How does a nanobody grip a surface that mixes acidic side chains, greasy patches and exposed backbone? That is the problem posed by the helices, strands and loop of this site on a stress responsive protein from Thalassospira. Every structure and outcome here is predicted by computation, and none is measured.

Target sequence: MIRHVVLLQFSGVTKPDDIKDVLGAIKANAVATPGMVGFAGGKNLQGGGLNQGFTHCYTLDFVDAKARDAYLDRLDNDETCWRLSDMTVGGLGGILSMNIDVTDITSSE

Starting nanobody: QVQLQESGGGLVQAGGSLRLSCAASGSVHSGSAMGWYRQAPGKQREFVAISYRRRTSYAGSVKGRFTISRDNAKNTVYLQMNSLEPEDTAVYYCNVRGLFREYWGQGTQVTVSA

In silico complex, binder last:
Amino acid sequence: MIRHVVLLQFSGVTKPDDIKDVLGAIKANAVATPGMVGFAGGKNLQGGGLNQGFTHCYTLDFVDAKARDAYLDRLDNDETCWRLSDMTVGGLGGILSMNIDVTDITSSE
Amino acid sequence: QVQLQESGGGLVQAGGSLRLSCAASGSVHSGSAMGWYRQAPGKQREFVAISYRRRTSYAGSVKGRFTISRDNAKNTVYLQMNSLEPEDTAVYYCNVRGLFREYWGQGTQVTVSA
């Protein structure tokens, strides 16, 4: 199972309704992708310097890398999802993403 | 899904010029960043130049000598390399970054002889 993790630095001038719209489009593309098994997200509850400027996070779980790739291709072709980079500090630089193979790395032996 | 093909590498004498091209197969959104990296033997891959939102940025070692340009209609990015030095010898890689996808070319060799 592949977990796709996204941390977002929305700028202070970005309106909450615009955040809702863009994350809604991201979720809609996830729901439309065969092999997507879970979506969760929300505002970062960590205040102060420990949040490193990241305001929001979401995660997506996929059965395999093929499903994850199909989802990412949908996003790259969705103009509403591309608005995300207009709302983040430094554009693409305000988007941090990670893809992990969900395993118990403490039990591999 | 994007595939990248670099061309224009080769052997050149110090002080010479080369122009690298990278053609992308498929659609590259205009909000994507396109750029060049290089890797010399035994060294880590290093940033050379990037084009993003009509802005360009360069590594300090190439600033003033190298120029990145981008033709969105052809899905192509270029690197004009002037006043080449032996220290510029490396494999040069094209890079495209979309929202969550990053694509790399296979690289083109640039060799600058003294």
């Amino acid at each position: 199972m592949i977990r796709h993790v996204v941390l977002l630095q929305f700028s202070g001038v970005t309106k909450p309704d615009d955040i809702k719209d863009v994350l809604g489009a991201i979720k809609a593309n996830a729901v439309a992708t065969p092999g997507m098994v879970g979506f969760a997200g929300g505002k970062n509850l960590q205040g102060g310097g420990l949040n490193q400027g990241f305001t929001h996070c979401y995660t997506l779980d996929f059965v395999d890398a093929k499903a994850r790739d199909a989802y990412l291709d949908r996003l790259d072709n969705d103009e509403t999802c591309w608005r995300l980079s207009d709302m983040t500090v430094g554009g693409l630089g305000g988007i941090l993403s990670m893809n992990i193979d969900v395993t118990d790395i403490t039990s591999s032996e | 899904q994007v595939q990248l093909q670099e061309s224009g590498g080769g052997l050149v004498q110090a002080g010479g010029s080369l122009r690298l091209s990278c053609a992308a197969s498929g659609s590259v959104h205009s909000g994507s960043a396109m750029g060049w990296y290089r890797q010399a033997p035994g060294k880590q891959r290093e940033f050379v130049a990037i084009s993003y939102r009509r802005r360009t940025s360069y590594a300090g070692s190439v600033k003033g000598r190298f120029t990145i340009s981008r033709d969105n209609a052809k899905n192509t990015v270029y690197l004009q390399m002037n006043s080449l030095e032996p220290e510029d010898t490396a494999v040069y890689y094209c890079n495209v970054r979309g929202l969550f996808r990053e694509y790399w070319g296979q690289g083109t060799q640039v060799t600058v002889s003294a």

Numbering runs sequentially along each chain and follows no antibody scheme. Each trial mutates the parent sequence, the best design so far.

## Trial 1

Problem: In CDR1, Ser30 has no steady partner, while CDR3's Phe100 lies against target His4, Val6, Leu72, Leu75 and Ile95. What does S30R/F100V do?

Solution: Predicted affinity rises, and this becomes the parent sequence. Arg30 forms a salt bridge with target Glu79. Val100 keeps His4 and Val6 and adds contact with target Ser97, including a backbone hydrogen bond. Either mutation could be responsible.

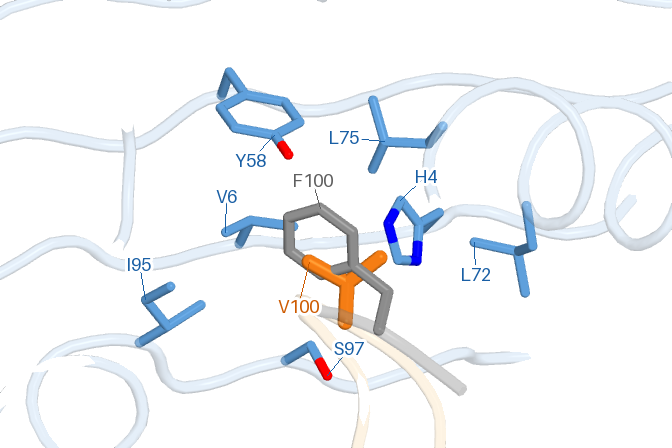
F100V near target His4, Val6 and Ser97, with the old side chain gray, the new one orange and target residues blue. Throughout, dashed lines are the polar contacts of just the one model drawn; a bond that most other predictions lack is treated as absent in the text.

## Trial 2

Problem: Arg30 pairs with target Glu79, and CDR3's Leu99 rests on target Cys81 and Trp82. How does R30G/L99G fare?

Solution: It ranks far lower, with no reliably placed complex. Glycines probably sacrifice both charge pairing and hydrophobic cover.

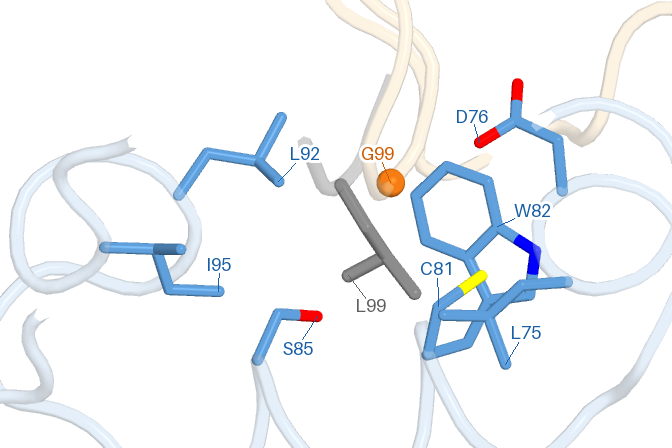
L99G beside target Cys81 and Trp82.

## Trial 3

Problem: CDR1's Ser32 only grazes target Trp82 and Leu92. Does S32A matter?

Solution: The prediction is essentially unchanged, and the parent sequence stays. Alanine brushes the same residues, suggesting that the hydroxyl contributes little.

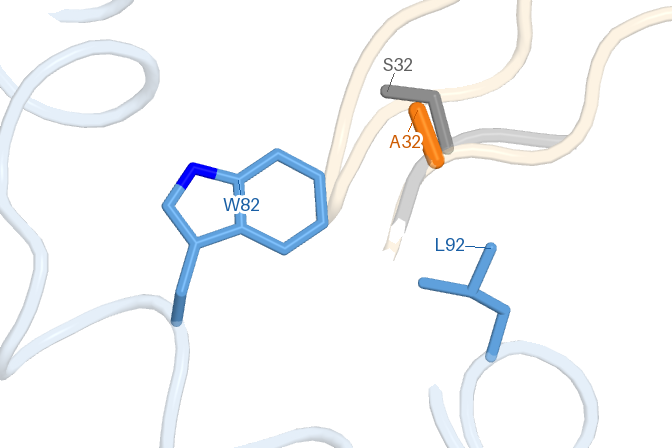
S32A near target Trp82 and Leu92.

## Trial 4

Problem: CDR1's Ala33 skims target Leu92. CDR3's Arg101 forms salt bridges with target Asp69 and Asp73 and leans on Leu72. What follows from A33P/R101G?

Solution: Predicted binding is far weaker, and no dependable pose emerges. Lost charge pairing, backbone strain from proline, or both may explain it.

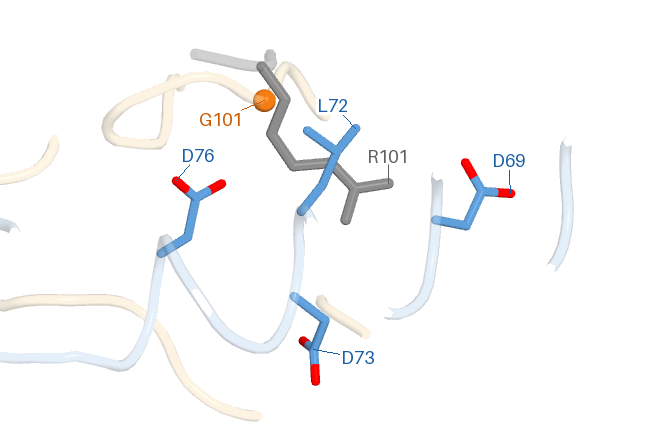
R101G with target Asp69, Leu72 and Asp73.

## Trial 5

Problem: CDR1's Ser27 lacks a steady contact. CDR2's Tyr52 lies against target Leu92 and hydrogen-bonds to its backbone. Where does S27N/Y52N rank?

Solution: It ranks lower. Asn27 gains a hydrogen bond to target Asn77, but Asn52 has no lasting partner, probably because it is too short to replace tyrosine.

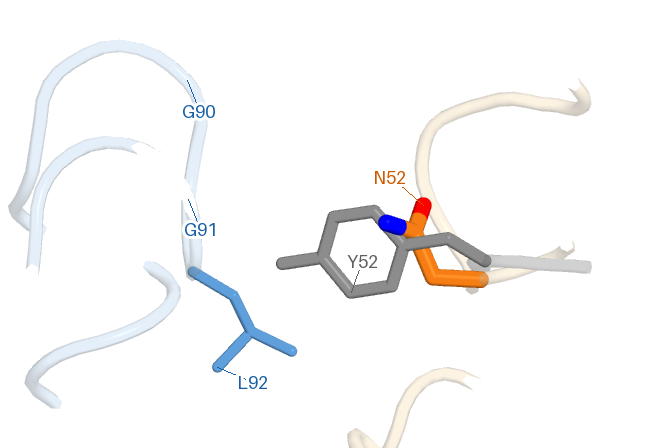
Y52N beside target Gly90, Gly91 and Leu92.

## Trial 6

Problem: CDR1's His29 touches target Glu79 and Trp82, hydrogen-bonding to the glutamate. What is the effect of H29I?

Solution: Predicted affinity falls. Ile29 holds neither partner, though binder Val28 now meets target Asp76 and Asn77. A polar ring seems better suited to sitting between an acid and an indole.

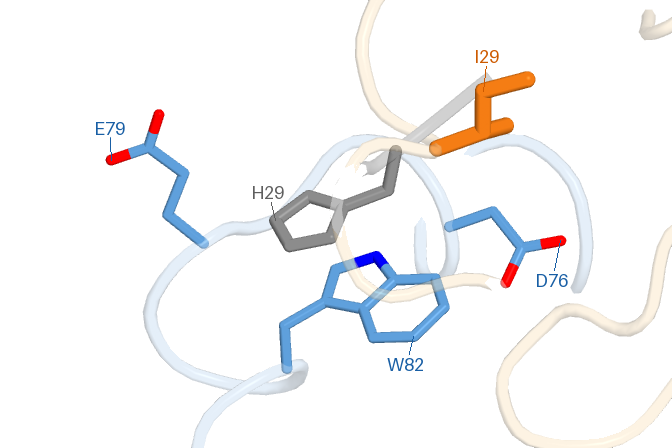
H29I near target Glu79 and Trp82.

## Trial 7

Problem: CDR3's Arg97 lies along target Leu92 and hydrogen-bonds to the backbone of Leu92 and Ile95. What happens with R97P?

Solution: The design comes out far behind in the prediction, its position on the target uncertain. Proline cannot donate those bonds and may also distort the loop.

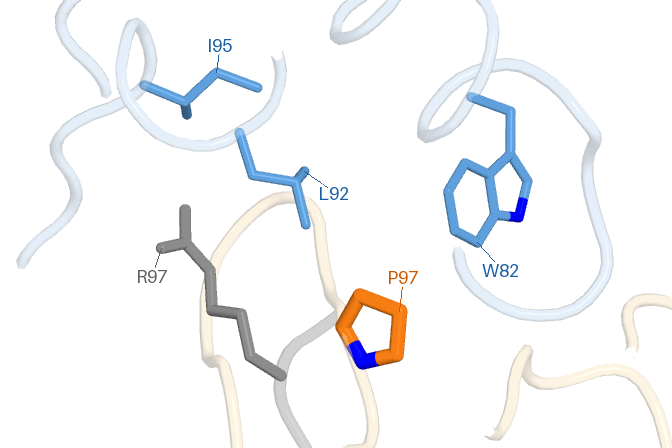
R97P with target Leu92 and Ile95.

## Trial 8

Problem: Arg30 pairs with target Glu79, and Tyr52 bonds to the backbone of target Leu92. How does R30Y/Y52F compare?

Solution: Predicted binding is weaker. Tyr30 finds no steady partner, while Phe52 covers target Gly91 and Leu92 without the hydrogen bond. The missing charge and the missing hydroxyl are both plausible causes.

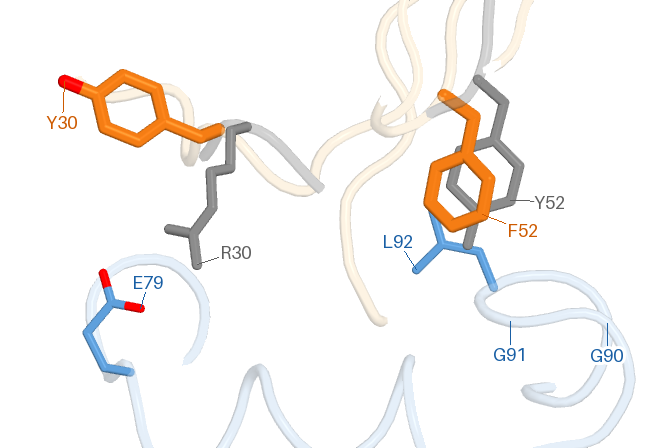
R30Y/Y52F near target Glu79, Gly91 and Leu92.

## Trial 9

Problem: CDR2's Arg53 hydrogen-bonds to the backbone of target Ser85 and forms a salt bridge with Asp86. What does R53Y change?

Solution: The design ranks lower. Tyr53 makes no stable contact, so this acidic spot appears to prefer a flexible, positive side chain.

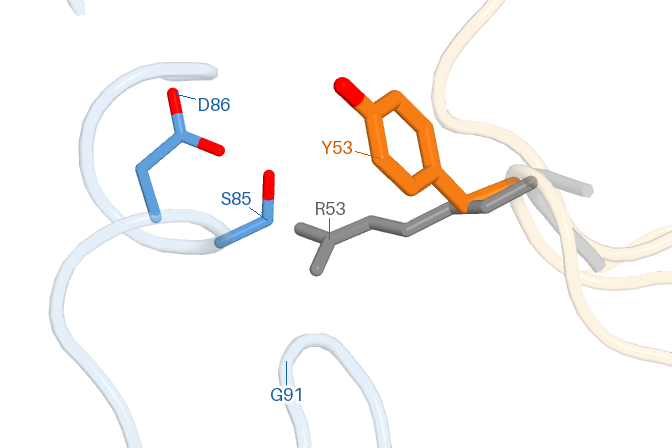
R53Y beside target Ser85 and Asp86.

## Trial 10

Problem: Arg97 bonds to the target backbone at Leu92 and Ile95. How does R97W perform?

Solution: Predicted affinity drops. Trp97 makes only glancing contact with target Leu92. As with proline, the backbone bonds vanish, suggesting that bulk cannot replace arginine's reach and hydrogen-bond donors.

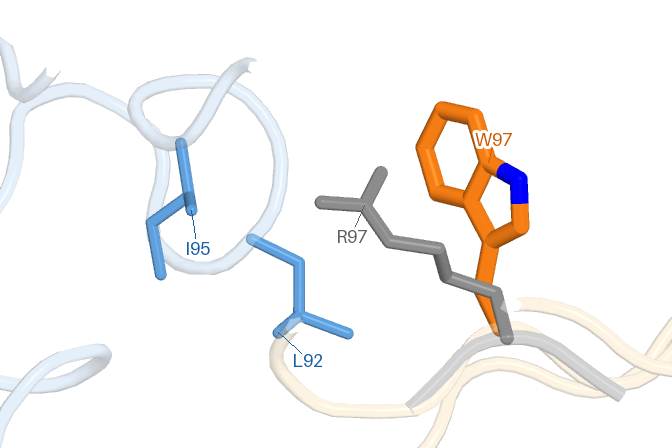
R97W near target Leu92 and Ile95.

## Trial 11

Problem: Arg30 pairs with target Glu79, while Val100 sits against target His4, Val6 and Ser97. What comes of R30M/V100H?

Solution: It comes out behind in the prediction. Met30 has no steady partner. His100 touches target His4, Val6 and Leu72 and hydrogen-bonds to Tyr58 and Ser97, while binder Leu99 loses target Cys81. The new bonds may not repay the lost salt bridge or the cost of burying a polar ring.

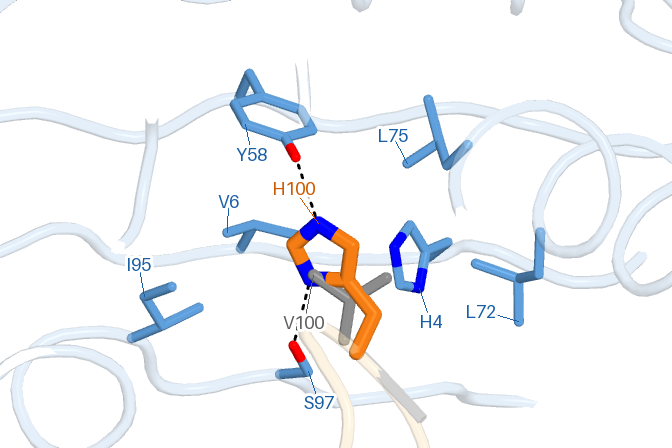
V100H among target His4, Val6, Tyr58, Leu72 and Ser97.

## Trial 12

Problem: CDR3's Gly98 makes only faint contact with target Trp82 and Leu92. What does G98F do?

Solution: Predicted binding is stronger, and the mutation joins the parent sequence. Phe98 settles against target Asp76 and Trp82, probably filling space that glycine leaves empty. Binder Arg101 gains a salt bridge to Asp76, although Arg30 loses its bridge to target Glu79.

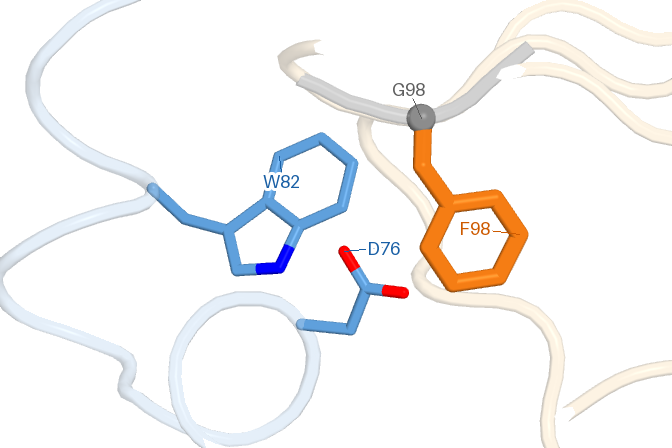
G98F beside target Asp76 and Trp82.

## Trial 13

Problem: Arg53 engages target Ser85 and Asp86. Arg101 leans on target Leu72 and pairs with Asp73 and Asp76. How does R53N/R101M fare?

Solution: Predicted affinity falls sharply, and the nanobody cannot be placed with confidence. Both replacements are neutral, so lost attraction to the aspartates is the likely cause, though their shares cannot be separated.

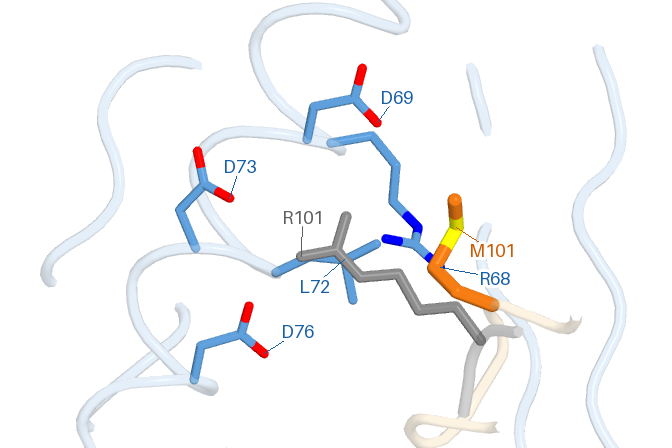
R101M near target Leu72, Asp73 and Asp76.

## Trial 14

Problem: CDR1's Gly31 lightly brushes target Trp82 and Leu92, and CDR2's Arg55 has no steady partner. Where does G31D/R55S land?

Solution: It comes out ahead in the prediction and becomes the parent sequence. Asp31 rests on target Trp82, despite the like charge of target Asp86 nearby, and Ser55 remains unengaged. Arg30 regains target Glu79, and Arg53 adds a hydrogen bond to target Ser85. These gains may outweigh the repulsion, but neither mutation can be credited alone.

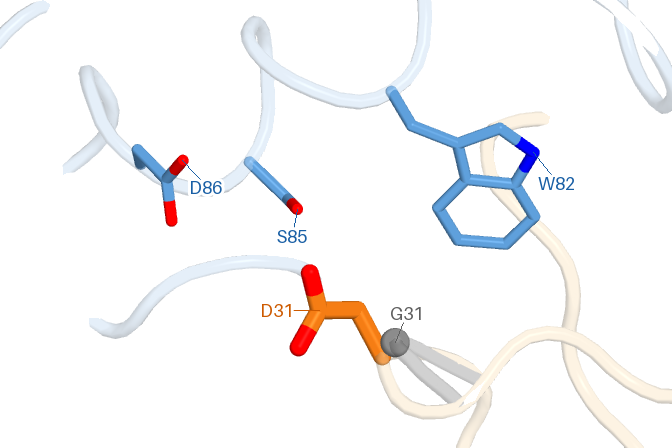
G31D with target Trp82, Ser85 and Asp86.

## Trial 15

Problem: Arg101 lies against target Leu72 and pairs with Asp73 and Asp76. What is the result of R101F?

Solution: It ranks far lower and yields no trustworthy pose. This lone mutation isolates the position and, together with the glycine and methionine variants, suggests that positive charge matters here.

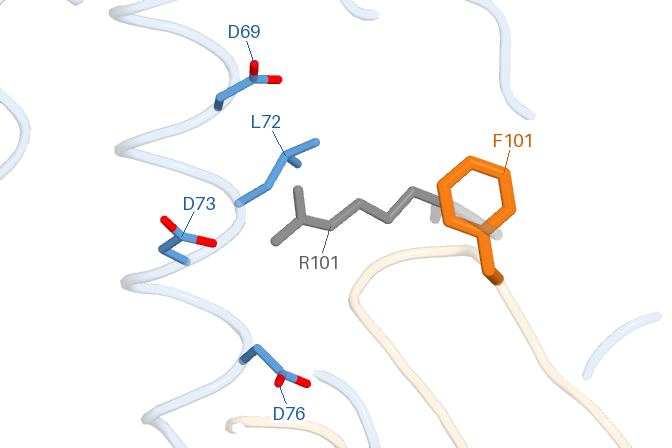
R101F near target Leu72, Asp73 and Asp76.

## Trial 16

Problem: Tyr52 covers target Gly91 and Leu92, bonding to the latter's backbone, while Arg53 holds target Ser85 and Asp86. What does Y52N/R53T do?

Solution: Predicted binding is much weaker, with no convincing placement. The shorter side chains probably leave CDR2 without its hold on the target.

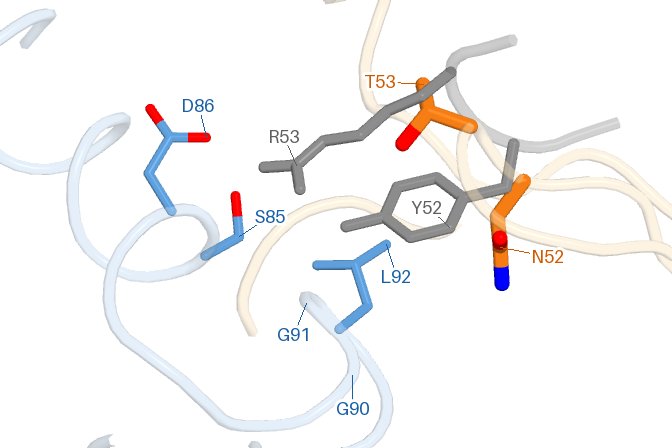
Y52N/R53T beside target Ser85, Asp86, Gly91 and Leu92.

## What this target wants

The best design, from trial 14, carries S30R/G31D/R55S/G98F/F100V. It ranks far higher than the start, and its interface is predicted with confidence.

Final sequence: QVQLQESGGGLVQAGGSLRLSCAASGSVHRDSAMGWYRQAPGKQREFVAISYRRSTSYAGSVKGRFTISRDNAKNTVYLQMNSLEPEDTAVYYCNVRFLVREYWGQGTQVTVSA

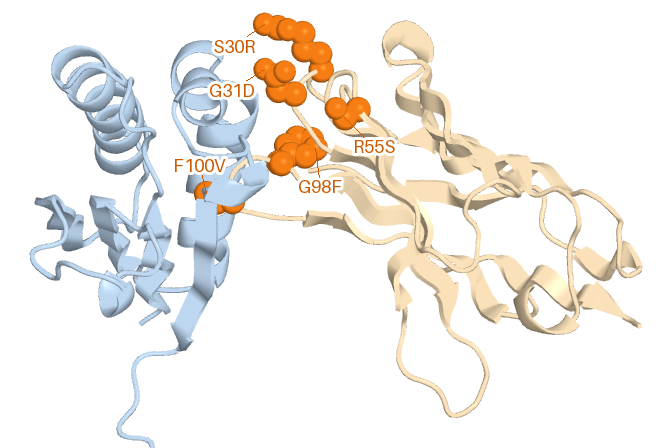
The whole final complex, with the target pale blue, the binder pale orange and side chains that differ from the start as orange spheres.

The predictions favor arginines facing the target's acids: binder Arg101 at Asp73 and Asp76, Arg53 at Asp86 and, less certainly, Arg30 at Glu79. They also favor hydrogen-bond donors that reach exposed target backbone, with Arg97 at Leu92 and Ile95 and Tyr52 at Leu92.

Around target Trp82, the preferred binder residues are a polar ring at His29, an aromatic at Phe98 and a hydrophobic side chain at Leu99. Compact Val100 fits against the target's strands, though it, like Asp31 and Ser55, is never tested alone. Binder position 32 accepts serine or alanine.

The predictions argue against neutralizing the interface arginines, shortening Tyr52, or trading the hydrogen bonds of His29 and Arg97 for hydrophobic bulk.